Q: An arginine sits in a helix of dTTP/UTP pyrophosphatase, at the site where a nanobody is modelled to bind.

The target is: MSSSKGALISNFLRSDGPRRESLREEAARLKPTSRRTGLRPRLVLASASPRRLTLLGQAGIEPDGLRPASIDETPKRGEMPRSLVSRLARAKAETARDQIANDKDLADAFVLAADTIVAVGRRILVKPRFVEEAAESLQLLSGRNHRVLTGICLITPDDRVRMKIVDTRVRFKRLSKEEIEAYIASREWRGKAGGYAIQGLAGCFVQKINGSYTNVVGLPLTEVVAMLLGDGYPIHFNWLKLGEADPSS

The starting nanobody is: EVQLVESGGGLVQPGRSLTLSCAASGFPFSEYPMTWYRQAPGKQRELVAFIVQKATAYADSVKGRFTISRDNAKNSIYLQMNSLRPEDTALYYCAASVNDGGWRAEYYDYWGQGTQVTVSS

Backbone model:
Amino acid sequence: MSSSKGALISNFLRSDGPRRESLREEAARLKPTSRRTGLRPRLVLASASPRRLTLLGQAGIEPDGLRPASIDETPKRGEMPRSLVSRLARAKAETARDQIANDKDLADAFVLAADTIVAVGRRILVKPRFVEEAAESLQLLSGRNHRVLTGICLITPDDRVRMKIVDTRVRFKRLSKEEIEAYIASREWRGKAGGYAIQGLAGCFVQKINGSYTNVVGLPLTEVVAMLLGDGYPIHFNWLKLGEADPSS
Amino acid sequence: EVQLVESGGGLVQPGRSLTLSCAASGFPFSEYPMTWYRQAPGKQRELVAFIVQKATAYADSVKGRFTISRDNAKNSIYLQMNSLRPEDTALYYCAASVNDGGWRAEYYDYWGQGTQVTVSS
Repeated sequence: MSSSKGALISNFLRSDGPRRESLREEAARLKPTSRRTGLRPRLVLASASPRRLTLLGQAGIEPDGLRPASIDETPKRGEMPRSLVSRLARAKAETARDQIANDKDLADAFVLAADTIVAVGRRILVKPRFVEEAAESLQLLSGRNHRVLTGICLITPDDRVRMKIVDTRVRFKRLSKEEIEAYIASREWRGKAGGYAIQGLAGCFVQKINGSYTNVVGLPLTEVVAMLLGDGYPIHFNWLKLGEADPSS
Repeated sequence: EVQLVESGGGLVQPGRSLTLSCAASGFPFSEYPMTWYRQAPGKQRELVAFIVQKATAYADSVKGRFTISRDNAKNSIYLQMNSLRPEDTALYYCAASVNDGGWRAEYYDYWGQGTQVTVSS
């Protein structure tokens, strides 16, 4: 028997050492901890982003509710990129928190919000609305390093606010006129910070990433999972369920 | 050109069911959030139901009675309305947003013409 999966599980089951006891203790700490007895913690995502939902799903996280926030996302005069993403992520989370305050099922939920921007130095590249804006963004990014910044805001059931900013550096190859025109014609740029989607056709433009790929997609999973676990939202139970749902392994 | 066409409205008795449809064209349908709104006479437009990928959300007033769904092969969304009440009477609109950051009406929101639902004895 040479299955690495089977061998790992077999060793774990036969070991009576502290590692086995530690896993049981961790599982007990990851049980739902709601003030309402017997209820699993709930999660509300303050976003309508398909990319953020896909990323959470990859981590085994299915939000119990969606509350996309309609806030003014216009940068303030002279606002630095880090200040912008932090302010917007918090505003989105607080707005969603207010919306669920009277919801019988979600009033005690964790609220997760994010805001992602692309910056070259201090210049913030907005989500382009028009072909001309998309072309200008791609021309600016061509052959250049840029930053993708995401502000993350988590509001706990007891109204504690957790903030994190994740900064990832991305290098584009030089883009020919033909590449820019073809990319714009694909319409992939629409609704995307910086006018591109790394998980799509624009993956062909990226030479180097220093940081988090999931951050560039739209939600840095390493940091989000750590924040949720750190405040008592159980995630690893879902991963164990995935292993149970595939009995042929 | 983005085009949204609602259908399936009508006059129904309280407690009955109705299914609304919205056919979409002119954008990559499967990737975009889709929404049902309604507007009763003299009232502001309100969100009813919303779908992005497989994730859904509902207004509290319709939760448990209404179900939104999508069929990417037909570029369509649906609203199954069960246990209809007179207060569900409204013009129902289908809407699409190309902006994944919010519900701002002035930015990339596309609306259909609406389909009337009247619930009365």

What meets that arginine?

A: Target R51 forms a salt bridge with D100 in the binder's CDR3, while CDR2 lies against target A48, P50, L53 and L66. Numbering is sequential along each chain, not by an antibody scheme. All structures and changes in binding here are predictions, not measurements.

Q: Each step starts from the parent, the best design so far. Does Q53A weaken or strengthen the association?

A: It weakens it, by prediction. In CDR2, Q53 hydrogen-bonds to target T54 and the backbone of P50. Alanine's methyl group can do neither, a likely cause, though the variant has no reliable pose.

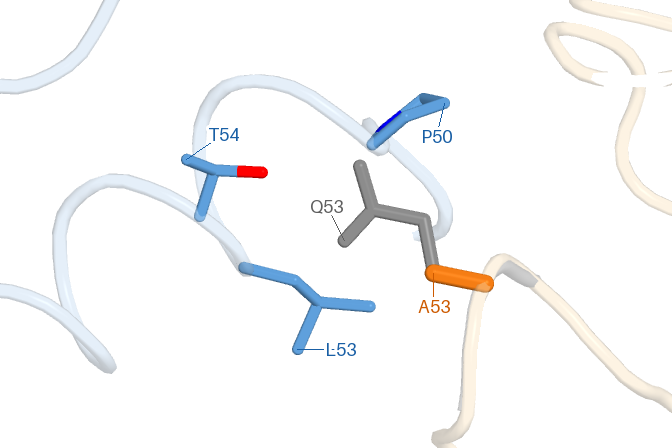
Q53A overlaid on the parent's pose, with the old side chain gray, the new one orange, and target P50, L53 and T54 blue. Throughout, dashed lines are the polar contacts of just the one model drawn; some don't hold up in repeat predictions, and the text doesn't count them.

Q: If Q53D were made, would binding suffer?

A: Yes, predicted binding suffers, again without a dependable pose. Aspartate is shorter than glutamine and lacks its hydrogen-bond donor, so polarity alone seems insufficient.

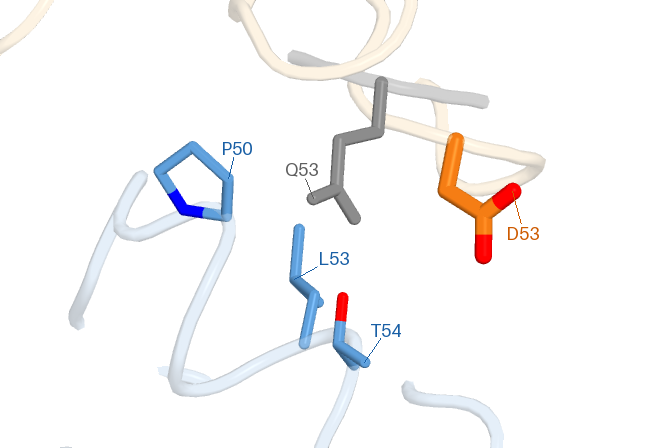
Q53D beside target P50, L53 and T54.

Q: What verdict would you give D100T?

A: Very unfavourable; computed binding falls sharply. Binder D100 rests on target S49 and pairs with R51 and K127. The variant's placement is uncertain, but losing a negative charge between basic residues plausibly explains the drop.

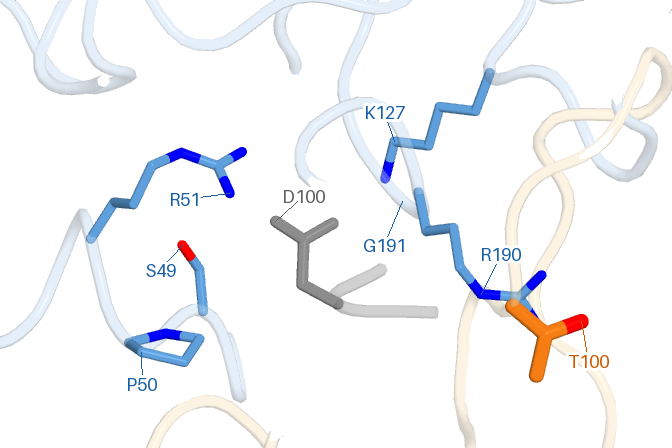
D100T overlaid on the parent's pose, near target S49, R51 and K127.

Q: Before I order R104I, does it hurt binding?

A: Yes, it is expected to. R104, in CDR3, only grazes target S70, and the variant cannot be placed with confidence, so the contacts leave this unexplained.

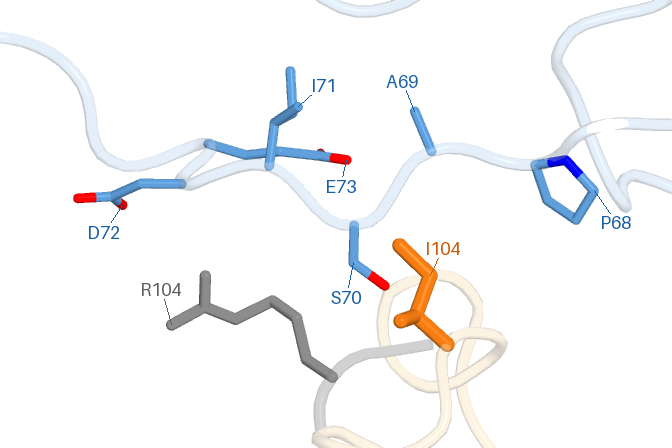
R104I overlaid on the parent's pose, along target P68 to E73.

Q: Does D100Y with Y107E cost us anything?

A: Yes, predicted binding drops, and no trustworthy pose emerges. Tyrosine cannot keep the salt bridges of binder D100, while Y107, also in CDR3, only brushes target R129. The lost aspartate is the likelier cause, but this step cannot separate them.

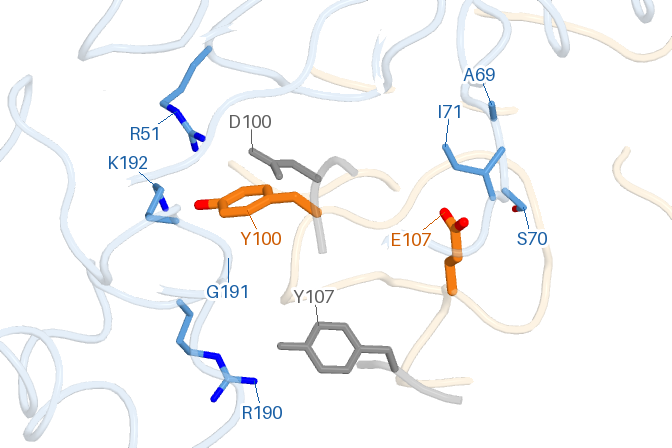
D100Y and Y107E overlaid on the parent's pose, near target R51, S70 and R190.

Q: Does G101Q weaken or strengthen the association?

A: Neither, in the model. In CDR3, G101 skims target A69 and E73; glutamine skims K127 instead, and binder A57 settles against target L66. There appears to be room for a side chain, but the parent stays.

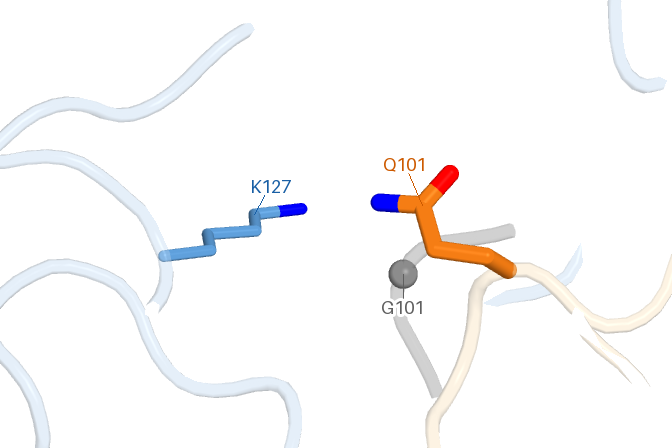
G101Q near target K127, with the parent overlaid on the new pose.

Q: If Y32V and N99D were made together, would binding suffer?

A: Yes, severely, according to the prediction. Neither Y32 in CDR1 nor N99 in CDR3 has a consistent target contact, and the variant has no reliable pose, so contacts offer no explanation.

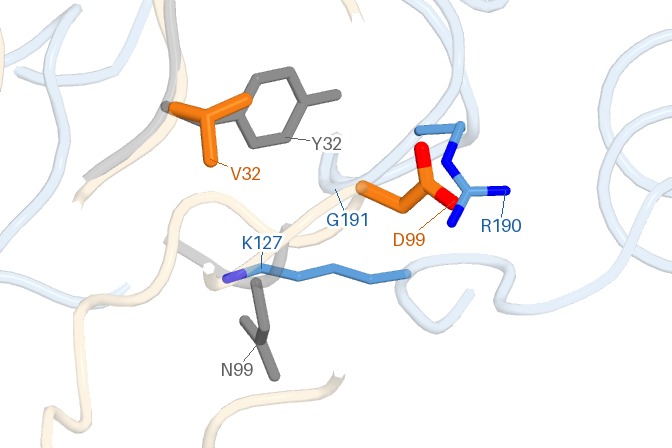
Y32V and N99D overlaid on the parent's pose, near target K127, R190 and G191.

Q: What is your verdict on A55K?

A: Favourable; predicted binding rises, and this becomes the parent. A55 in CDR2 touches only target L66. Lysine lies against both L53 and L66 and hydrogen-bonds to the backbone of target P63, so its long stem and polar tip probably both help. As the pose shifts, binder E106 meets target R129, while binder F50 leaves target A48 and binder D100 loses target K127.

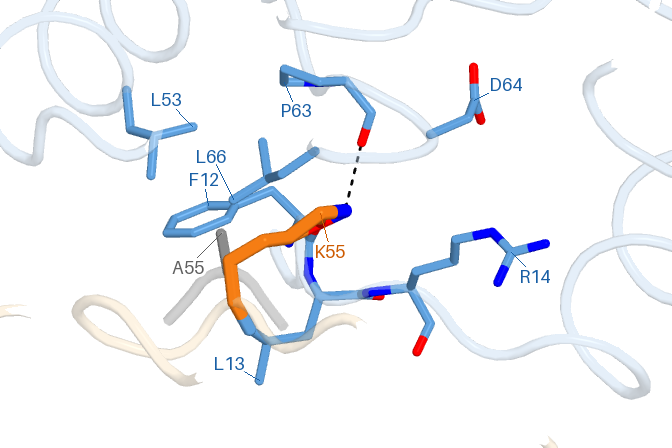
A55K beside target L53, P63 and L66.

Q: Before A57T goes on the order sheet, does it hurt?

A: No, it is predicted to help, and it is carried forward. A57 in CDR2 hardly reaches target L66 and R67, whereas threonine hydrogen-bonds to the L66 backbone, plausibly anchoring the loop. The pose moves too: binder D100 gains target S47 and the A48 backbone, and binder E106 leaves target R129.

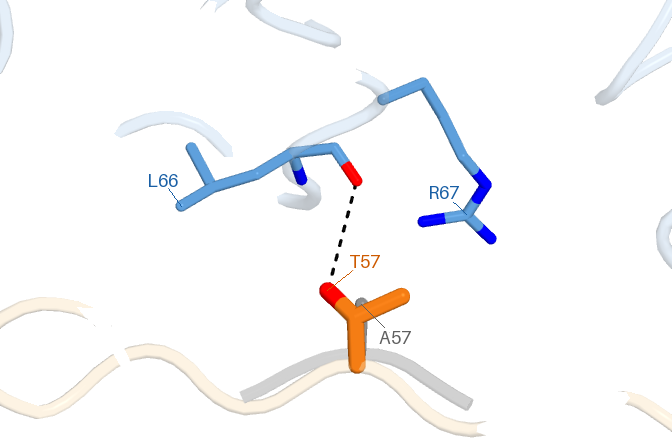
A57T beside target L66 and R67.

Q: Does G101D cost us anything?

A: No cost; computed binding holds, and the parent stays. Where glycine makes only glancing contact, aspartate hydrogen-bonds to target S47 and forms salt bridges with R52, K92 and K127. It also approaches the target's acidic E73 and D115, and binder D100 loses target S47, which may cancel the gain.

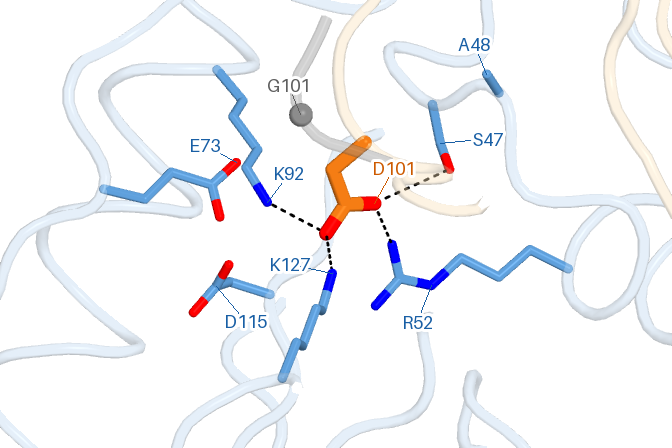
G101D among target S47, R52, E73, K92, D115 and K127.

Q: Does R104H weaken or strengthen the association?

A: Neither, as modelled, so it is not kept. Binder R104 now rests on target S70, while histidine just grazes D72. In the shifted pose, binder D100 pairs with target K92 but binder V98 leaves target R190, perhaps an even trade.

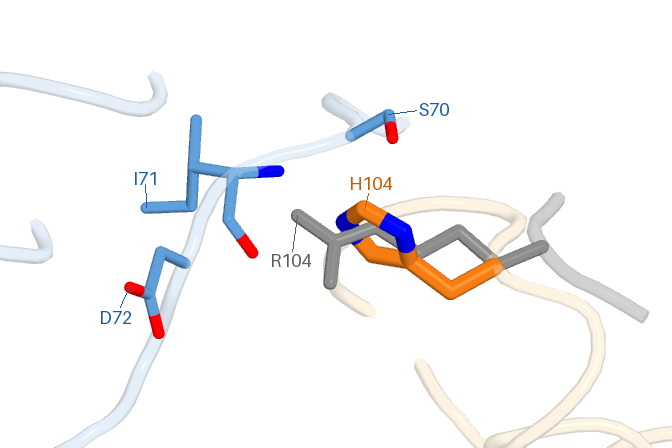
R104H beside target S70, I71 and D72.

Q: If P33L, V98D and Y108V were made, would binding suffer?

A: No, predicted binding improves, giving a new parent. In CDR1, P33 lies on target P50, while leucine lies on A48. In CDR3, V98 leans on target R190, while aspartate makes a salt bridge with K192 and a backbone hydrogen bond to R51. Binder Y108 has no stable contact, and valine only brushes target R190. The pose shifts, costing binder Q53 its bond to target P50. An acid plausibly suits this basic patch, but no replacement can take sole credit.

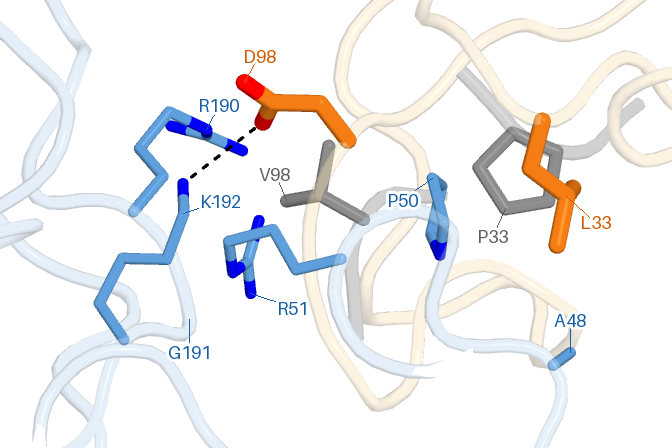
V98D and P33L with target A48, P50, R51, R190 and K192.

Q: How would you judge Q53S, D98I and D100A together?

A: Very unfavourable; modelled binding falls steeply. Serine loses the hydrogen bond to target T54. Isoleucine and alanine touch target R190 and S49 respectively, but give up the salt bridges to K192 and R51. Nonpolar contact seems a poor substitute, though the blame cannot be divided.

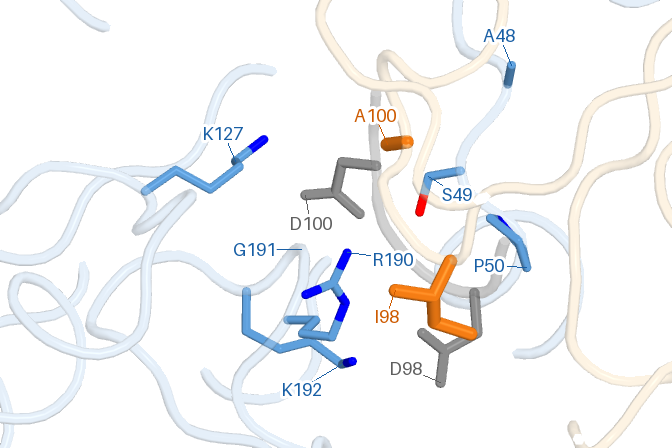
D98I and D100A near target S49, R190 and K192.

Q: Before I order N99G, does it hurt?

A: Yes, predicted binding suffers badly. Binder N99 now sits against target G191 and K192; glycine instead makes a backbone hydrogen bond with A48. The pose shifts, and CDR2 loses some packing on target L53 and L66. Asparagine may hold CDR3 in a shape that flexible glycine cannot maintain.

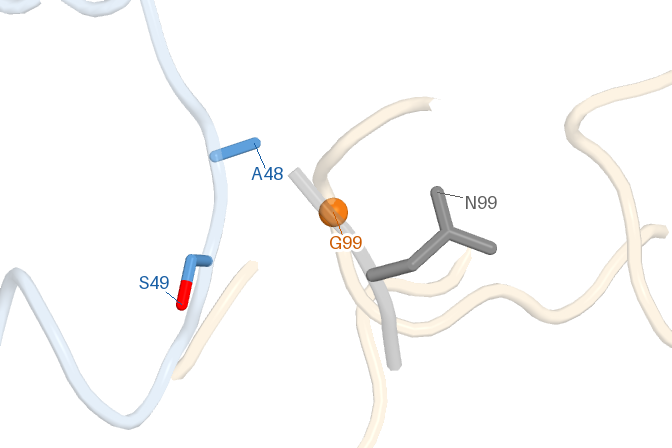
N99G near target A48 and S49, with the parent overlaid on the new pose.

Q: Does G101D with R104K cost us anything?

A: No, it gains predicted binding, and both are kept. Binder G101 has no steady contact here, and R104 only skims target I71. Now binder D101 pairs with target K127 while lying near E73, and binder K104 pairs with that same E73. Lysine may offset the repulsion between the acids. G101D alone is neutral in an earlier parent, but no step isolates R104K.

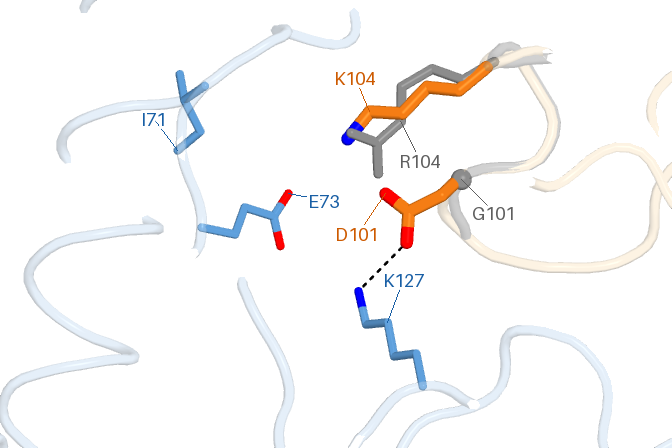
G101D and R104K with target I71, E73 and K127.

Q: Does T57N weaken or strengthen the association?

A: Neither, by prediction, so T57 stays. Asparagine also hydrogen-bonds to the backbone of target L66, suggesting that either small polar side chain serves.

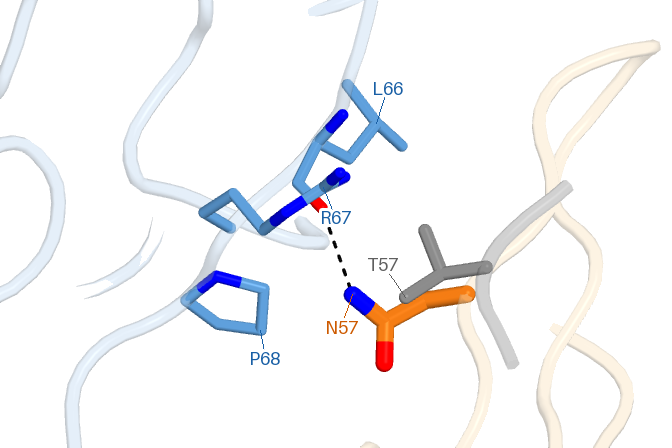
T57N beside target L66, R67 and P68.

Q: Which design comes out best overall?

A: The one carrying P33L, A55K, A57T, V98D, G101D, R104K and Y108V. It is predicted to bind far better than the start, with a confidently modelled interface.

Its sequence is: EVQLVESGGGLVQPGRSLTLSCAASGFPFSEYLMTWYRQAPGKQRELVAFIVQKKTTYADSVKGRFTISRDNAKNSIYLQMNSLRPEDTALYYCAASDNDDGWKAEYVDYWGQGTQVTVSS

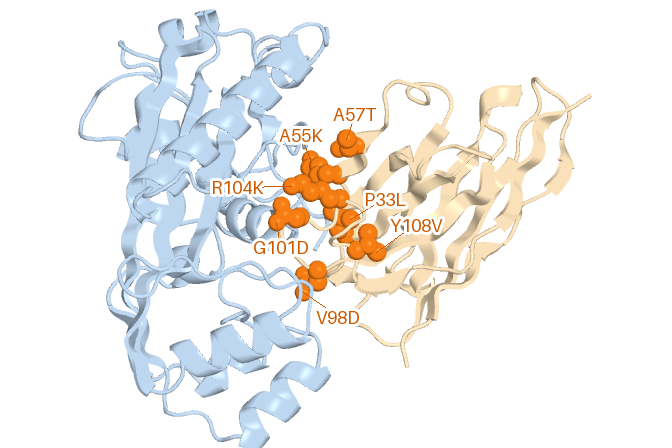
The final complex, with the target pale blue, the binder pale orange, and side chains that differ from the start as orange spheres.

Q: What does this target want from a binder?

A: The predictions favour nonpolar packing edged with hydrogen bonds over target A48, P50, L53, L66 and P68. Binder L33, F50, V52 and W103 supply the packing. Around them, the binder does best with glutamine at 53 for target T54, lysine at 55 reaching target E62 and P63, and a small polar residue at 57 for the target's L66 backbone.

In CDR3 they favour matched charges: binder D98 and D100 at target R51, with D100 also reaching target R52, binder D101 at target K127, binder D109 at target R190, and binder K104 at target E73. They argue against removing the acid at binder position 100, shortening Q53, putting glycine at 99 or placing isoleucine at 104. Extra salt bridges need not improve predicted binding when the new charge also lands beside its own kind.